User: The target is barrier-to-autointegration factor from Littorina saxatilis.

Target sequence: MSQSTSQSTTQKHTAFVGAPMTNQPVTAIPGIGKVLGNRLNENGYPDAPAVYGQYLKDGKDPVTFKADMKADCGANSKQQSDCHGAMKEWGDQHFH

Starting binder: DELEKELLKILRKHYPKTSDKEIRKVIKKFIKKAKKKGWSPKKAIDIVKLFHKNFPPSDFEFFKLFVQ

This is the structural model for those sequences.
């Protein structure tokens, strides 16, 4: 079974959900690169904790949170799903 | 009772400008949530500490959202 491409993409996800979120930049979030991260910084998200805060404000609802990421940084459908999955799994793993 | 005392002690430190009355309201909601999740008192305390380690406690309204 190959681990190459899936595991490479999954490495960012695994690293994010397995680590403390404190002081992590928005670019540590799966789906969020430099361009989207700069837009998030400009729109009131200085770091990954701020994005998780929006996830909580959205009631952890995937539709609402994805719409906010689209509105606040221009995330496409895949980037929205990656970002949402990271928020959900981080919370599930650390607050279970 | 002991869980409520410990949580009040922790939350007073993080939210010194929030009244004890408001902190206790949120504590009661958190304890109800913790019981529904099957958390021991130690686990409940650890979750609150973990939240504040990851999300700086300058905003009591944010903690209230976490508890909901």
């Amino acid at each position: 079974m190959s681990q190459s491409t899936s595991q490479s993409t999954t490495q960012k996800h695994t690293a994010f959900v397995g680590a403390p979120m404190t002081n992590q930049p928005v670019t540590a979030i799966p789906g969020i690169g430099k361009v989207l991260g700069n837009r998030l910084n400009e729109n009131g998200y200085p770091d990954a904790p701020a994005v998780y805060g929006q996830y909580l404000k959205d009631g952890k609802d995937p539709v609402t949170f994805k719409a906010d990421m689209k509105a606040d940084c221009g995330a496409n459908s895949k980037q929205q799903s990656d970002c949402h999955g990271a928020m959900k799994e981080w919370g599930d793993q650390h607050f279970h | 009772d002991e869980l409520e005392k410990e949580l009040l002690k922790i939350l007073r430190k993080h939210y010194p400008k929030t009244s004890d009355k408001e902190i206790r309201k949120v504590i009661k909601k958190f304890i109800k949530k913790a019981k529904k999740k099957g958390w021991s008192p130690k686990k409940a305390i650890d979750i609150v500490k973990l939240f504040h380690k990851n999300f700086p406690p300058s905003d009591f309204e944010f903690f209230k959202l976490f508890v909901q």

Reply: Every structure and outcome here is a computed estimate, not a measurement.

User: Do the binder changes K53R, F55L and L65Q weaken the predicted interaction?

Reply: Yes, greatly, and no reliable complex emerges. In the starting design, F55 nestles among target M21, P49, Y52, W90 and F95, L65 meets target K57, and K53 grazes target T22. Leucine may underfill that hydrophobic pocket, but the three changes share the result. The start remains the incumbent.

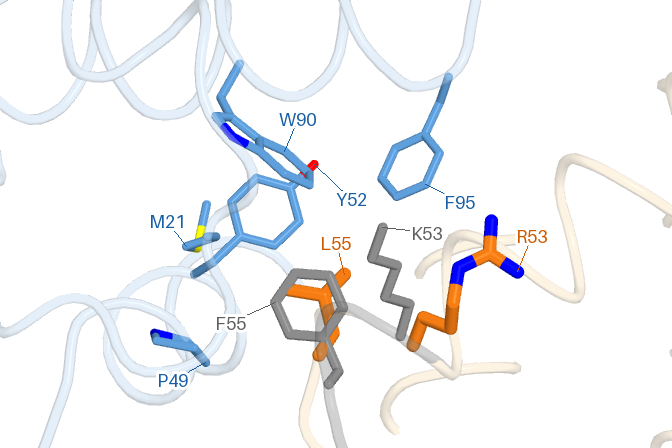
F55L and K53R are shown with target M21, P49, Y52, W90 and F95, with old side chains gray, new ones orange and target residues blue. These views use one predicted model apiece and draw its polar contacts as dashes; some don't hold up in repeat predictions, and the text doesn't count them.

User: Is the K53Y, F62W, L65D mutant expected to hold on as well?

Reply: No, far less well, with no dependable placement. F62 lies against target G53 and L56, where tryptophan may be too bulky, while aspartate puts a charge in place of the nonpolar L65. No single cause stands out.

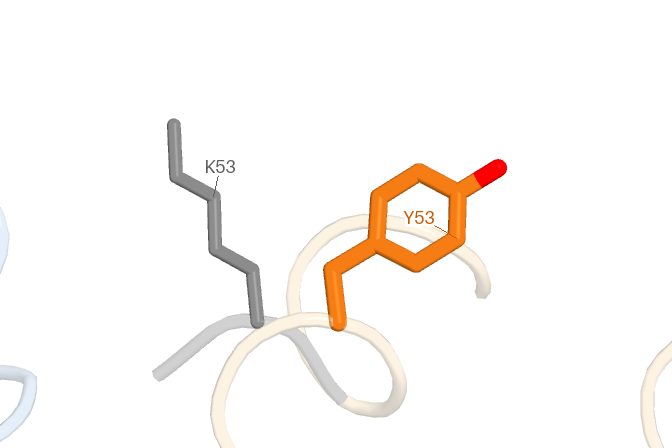
K53Y is overlaid on the earlier pose, with no target residue close enough to draw.

User: What affinity change is expected for L50T?

Reply: An increase, making this the incumbent. In the binder's third helix, L50 touches target H94 and F95, whereas threonine touches only F95. A smaller, more polar side chain may fit more comfortably beside the histidine.

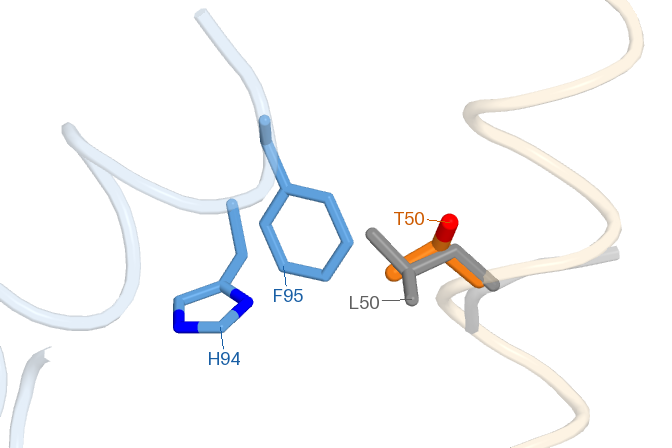
L50T is shown with target H94 and F95.

User: Do Y15W and L65Y weaken the modelled interaction?

Reply: Yes, so both are dropped. Loop position 15 makes no lasting contact, and Y65, like leucine, rests on target L56 and K57. Binder F66 gains target L56, but binder N54 loses its hydrogen bond to the target's T22 backbone. Neither change is isolated.

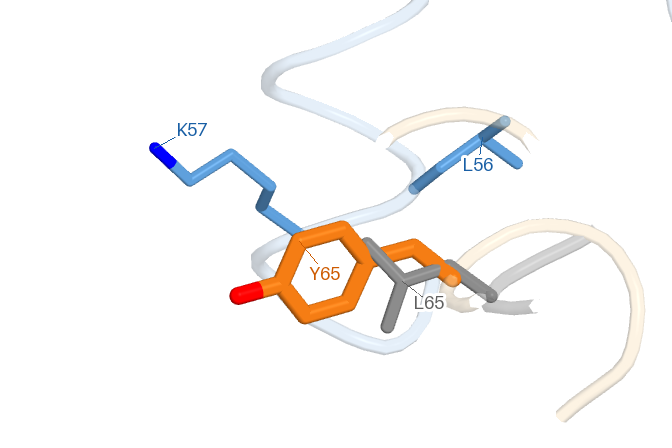
L65Y is shown with target L56 and K57.

User: Is the W39R, P57K, L65Y mutant predicted to hold on as well?

Reply: Yes, and even better, so it becomes the incumbent. W39 rests on target H96 and hydrogen-bonds to its backbone. Arginine bonds to the backbones of both F95 and H96, plausibly suiting the target's negatively charged chain end. Binder position 57 stays off the interface, and Y65 keeps leucine's partners. Elsewhere, the backbones of binder K53 and N54 bond to target T22, replacing N54's earlier bond, and binder I47 leaves target F95. The credit is shared.

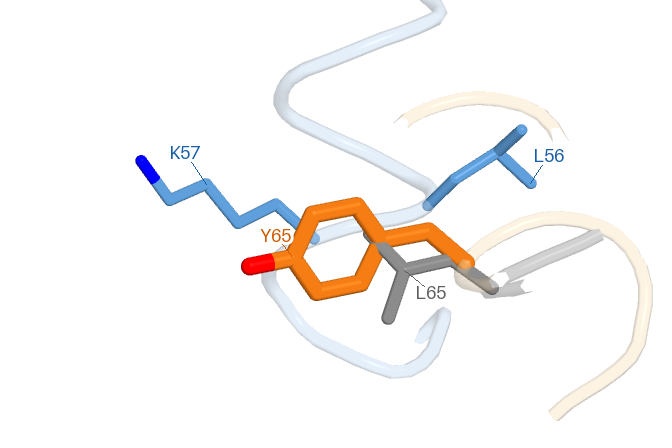
L65Y is shown beside target L56 and K57.

User: What is the expected affinity change for I10L?

Reply: None to speak of, so I10 stays. Both of these similar side chains sit in the binder's first helix without steadily touching the target.

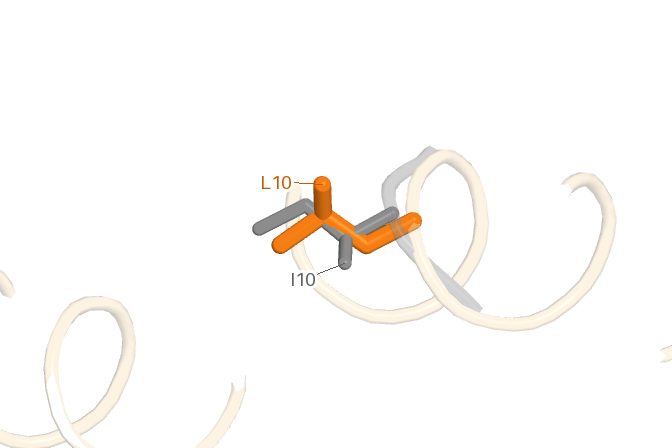
I10L is shown, with no target residue within drawing range.

User: Do T50F and Y65L weaken the predicted interaction?

Reply: Yes, sharply. F50 reaches target W90 and H94 as well as F95, and L65 keeps tyrosine's partners. However, binder N54, F66 and Q68 lose links to target T22 or L56. Crowding at 50 would fit the earlier gain from threonine, though the reversion at 65 may contribute.

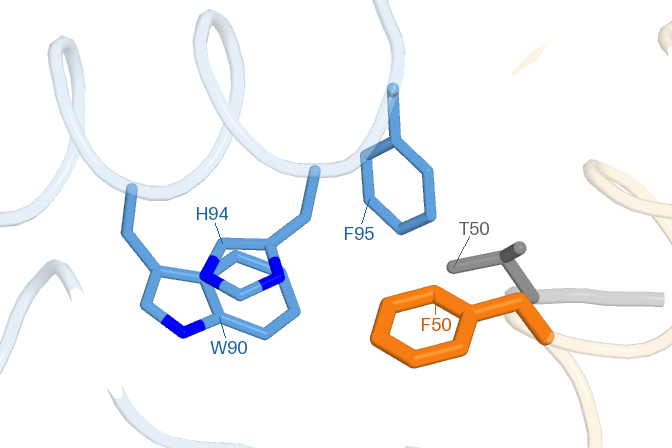
T50F is shown with target W90, H94 and F95.

User: Is the S40T, S58A, F62I mutant expected to hold on as well?

Reply: No, much less well, and its placement is uncertain. Neither loop serine has a regular target partner, while F62 covers target G53 and L56. Either that altered packing or reshaped loops could be responsible.

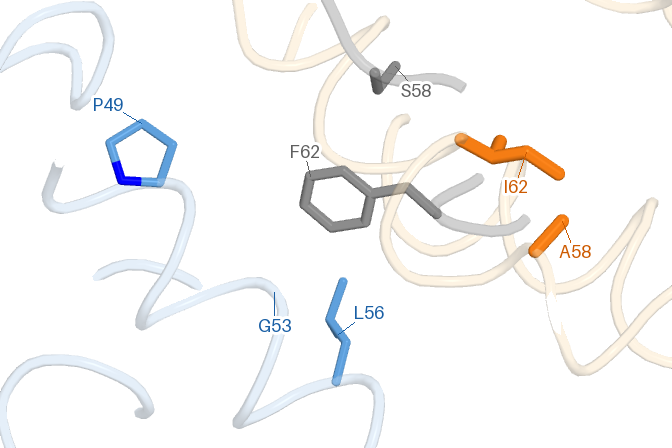
F62I and S58A are shown with target P49, G53 and L56.

User: What affinity change is predicted for T18A?

Reply: Essentially none, and T18 stays. This loop position has no lasting contact with either side chain.

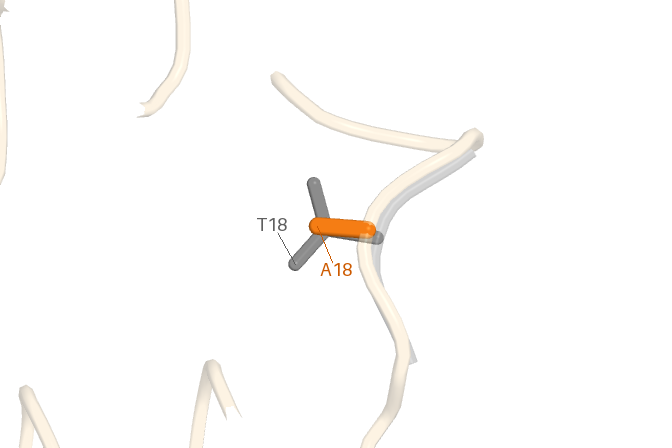
T18A is shown, with no target residue near enough to include.

User: Does H14Q weaken the computed interaction?

Reply: No, it is essentially unaffected. Neither histidine nor glutamine engages the target from the first helix, and the incumbent stands.

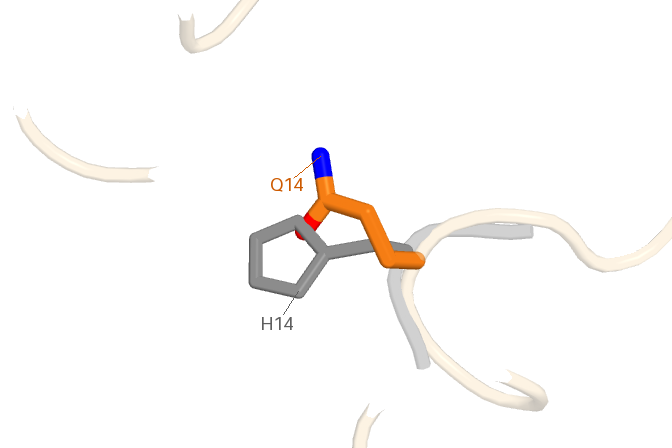
H14Q is shown, with no target residue close enough to appear.

User: Is the F51Y, F55N mutant predicted to hold on as well?

Reply: No, far less well, with no credible complex. F51 leans on target F95, and F55 fills the pocket of target M21, P49, Y52 and W90. Both changes add polarity to greasy contacts, and asparagine also removes a ring.

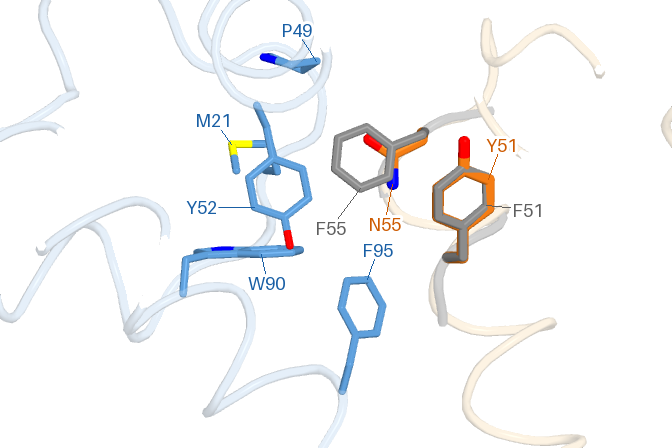
F55N and F51Y are overlaid on the earlier pose with target M21, P49, Y52, W90 and F95.

User: What is the expected affinity change for F55E?

Reply: A large decrease, with no trustworthy binding arrangement. This single change shows that F55 matters in its own right. Glutamate probably cannot replace the ring's packing, and burying its charge among hydrophobic side chains would be costly.

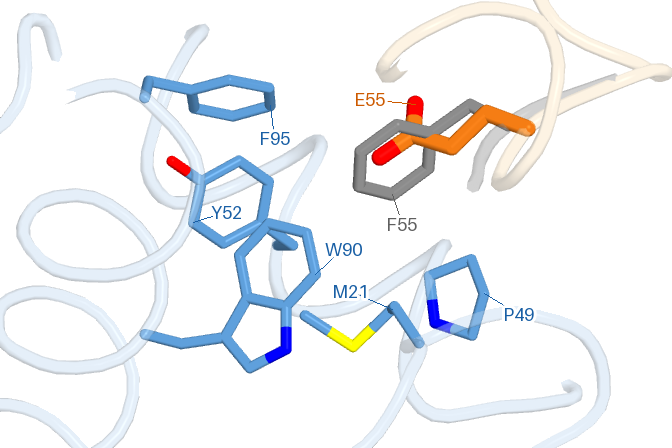
F55E is overlaid on the earlier pose with target M21, P49, Y52, W90 and F95.

User: Does F66L weaken the modelled interaction?

Reply: Yes, severely. From the binder's fourth helix, F66 spans target L56 and F95. Leucine keeps only F95, and binder Q68 loses its hydrogen bond to the target's L56 backbone. Hydrophobicity alone seems insufficient without the ring's reach.

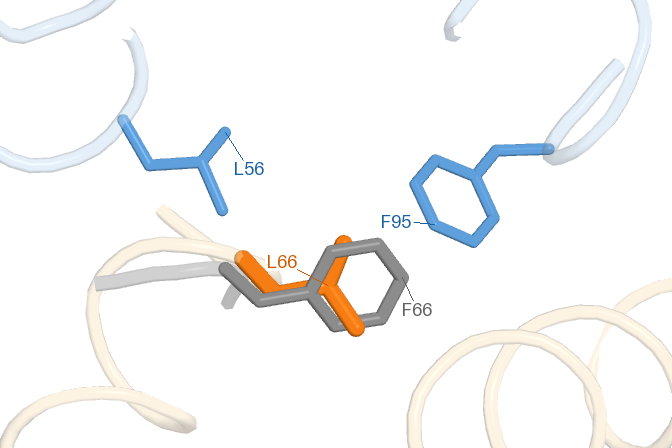
F66L is shown with target L56 and F95.

User: Is the F55P, Q68M mutant expected to hold on as well?

Reply: No, far less well, and it finds no convincing position. Proline removes the pocket-filling ring and constrains the loop, while methionine lacks the amide Q68 can offer the target's L56 backbone. Given F55E, losing the ring may be enough.

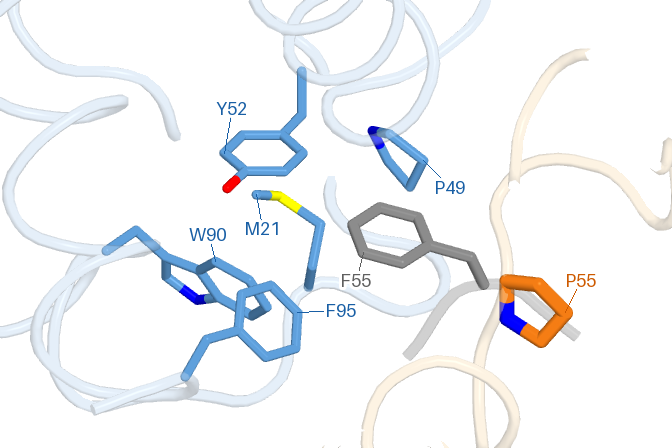
F55P is overlaid on the earlier pose with target M21, P49, Y52, W90 and F95.

User: What affinity change is predicted for F51Y alone?

Reply: A decrease. Tyrosine still meets target F95, but binder F62 and Q68 both lose hold of target L56. The added hydroxyl may nudge the neighboring packing out of place.

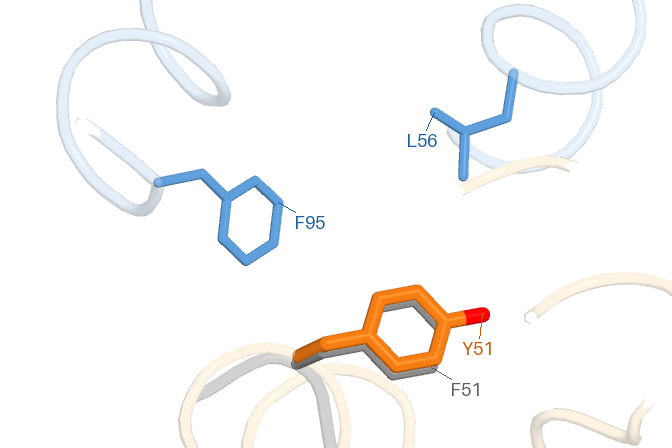
F51Y is shown with target L56 and F95.

User: Do K43R and Y65P weaken the predicted interaction?

Reply: Yes, greatly. R43 hydrogen-bonds to the backbone of target H96, which lysine only brushes. But P65 loses target K57, binder F66 and Q68 lose target L56, and binder N54 loses target T22. Proline probably distorts the fourth helix, though it is not tested alone.

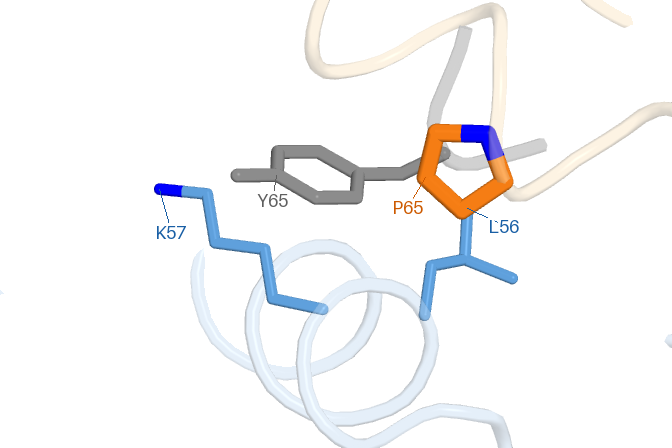
Y65P is shown with target L56 and K57.

User: Is the N54S, Y65W mutant expected to hold on as well?

Reply: Yes, about as well, so the incumbent stays. Serine keeps the backbone bond to target T22 but gives up asparagine's bond to target M21 and its packing on M21 and W90. W65 retains target L56 and K57, and binder F55 gains target F95. Either N54's side chain is dispensable or the effects offset.

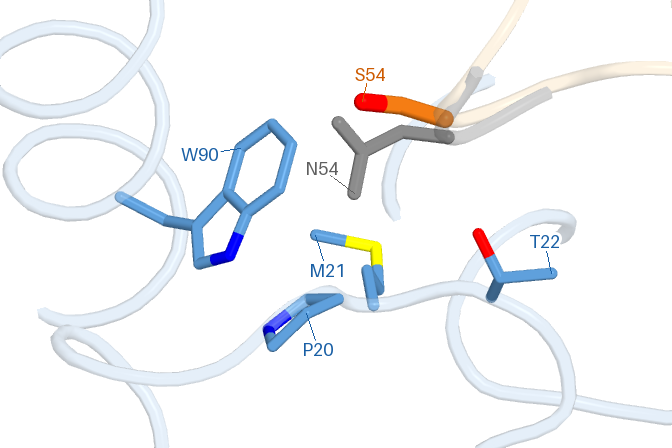
N54S is shown with target P20, M21, T22 and W90.

User: What is the expected affinity change for R39N with F66L?

Reply: A large decrease, without a reliable complex. Asparagine may be too short for arginine's bonds to target F95 and H96, but F66L is already very damaging alone, so this says little about position 39.

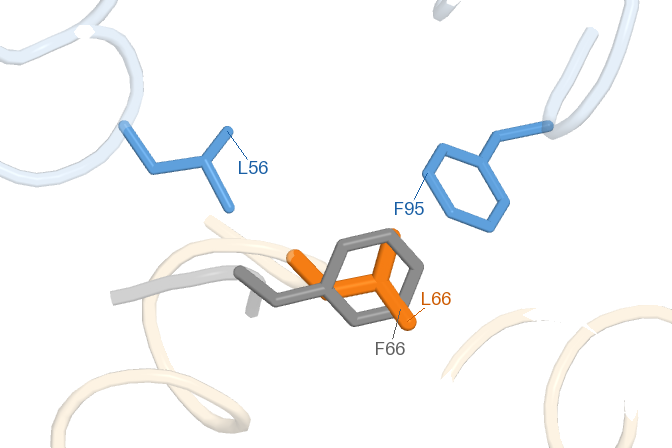
F66L is shown beside target L56 and F95.

User: Do D59P and F62I weaken the modelled interaction?

Reply: No, it tightens, giving a new incumbent. Position 59 makes no steady contact, and I62 keeps target G53 but loses L56. Binder N54 and Q68 also lose bonds to target T22 and L56, so the contacts do not explain the gain. Proline may stiffen the loop before the fourth helix. Since F62I also appears in a much poorer mutant, its effect may depend on its companions.

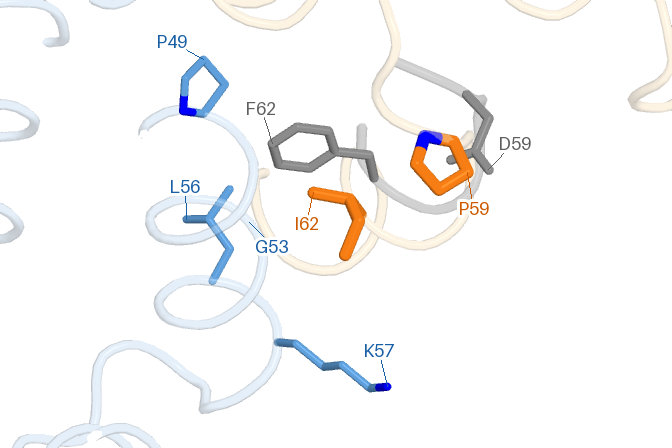
F62I and D59P are shown with target P49, G53, L56 and K57.

User: Which design comes out best, and what does this target want?

Reply: The best carries W39R, L50T, P57K, D59P, F62I and L65Y. It has a confidently modelled interface and is predicted to bind far better than the start.

Final binder: DELEKELLKILRKHYPKTSDKEIRKVIKKFIKKAKKKGRSPKKAIDIVKTFHKNFPKSPFEIFKYFVQ

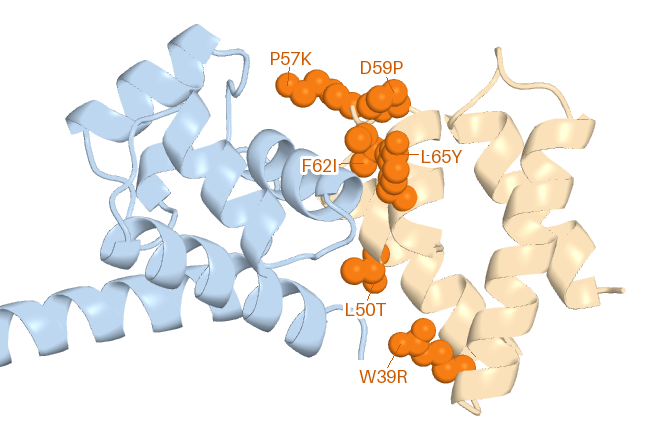
The final complex shows the target in pale blue and the binder in pale orange, with side chains that differ from the start as orange spheres.

The predictions favor phenylalanine at three binder positions: 55 in the pocket of target M21, P49, Y52, W90 and F95, 66 bridging target L56 and F95, and 51 against target F95. Beside that core, they prefer small threonine to leucine at 50.

With less certainty, since these changes come in groups, they favor arginine at 39 for the target's terminal backbone, an aromatic at 65 over target L56 and K57, and isoleucine at 62 paired with proline at 59. Binder K53 and N54 add hydrogen bonds to target T22 and M21.

They argue against losing the ring at 55 or 66, adding a hydroxyl at 51, and probably bulk at 50 or proline at 65. Extra contacts alone do not ensure better predicted binding.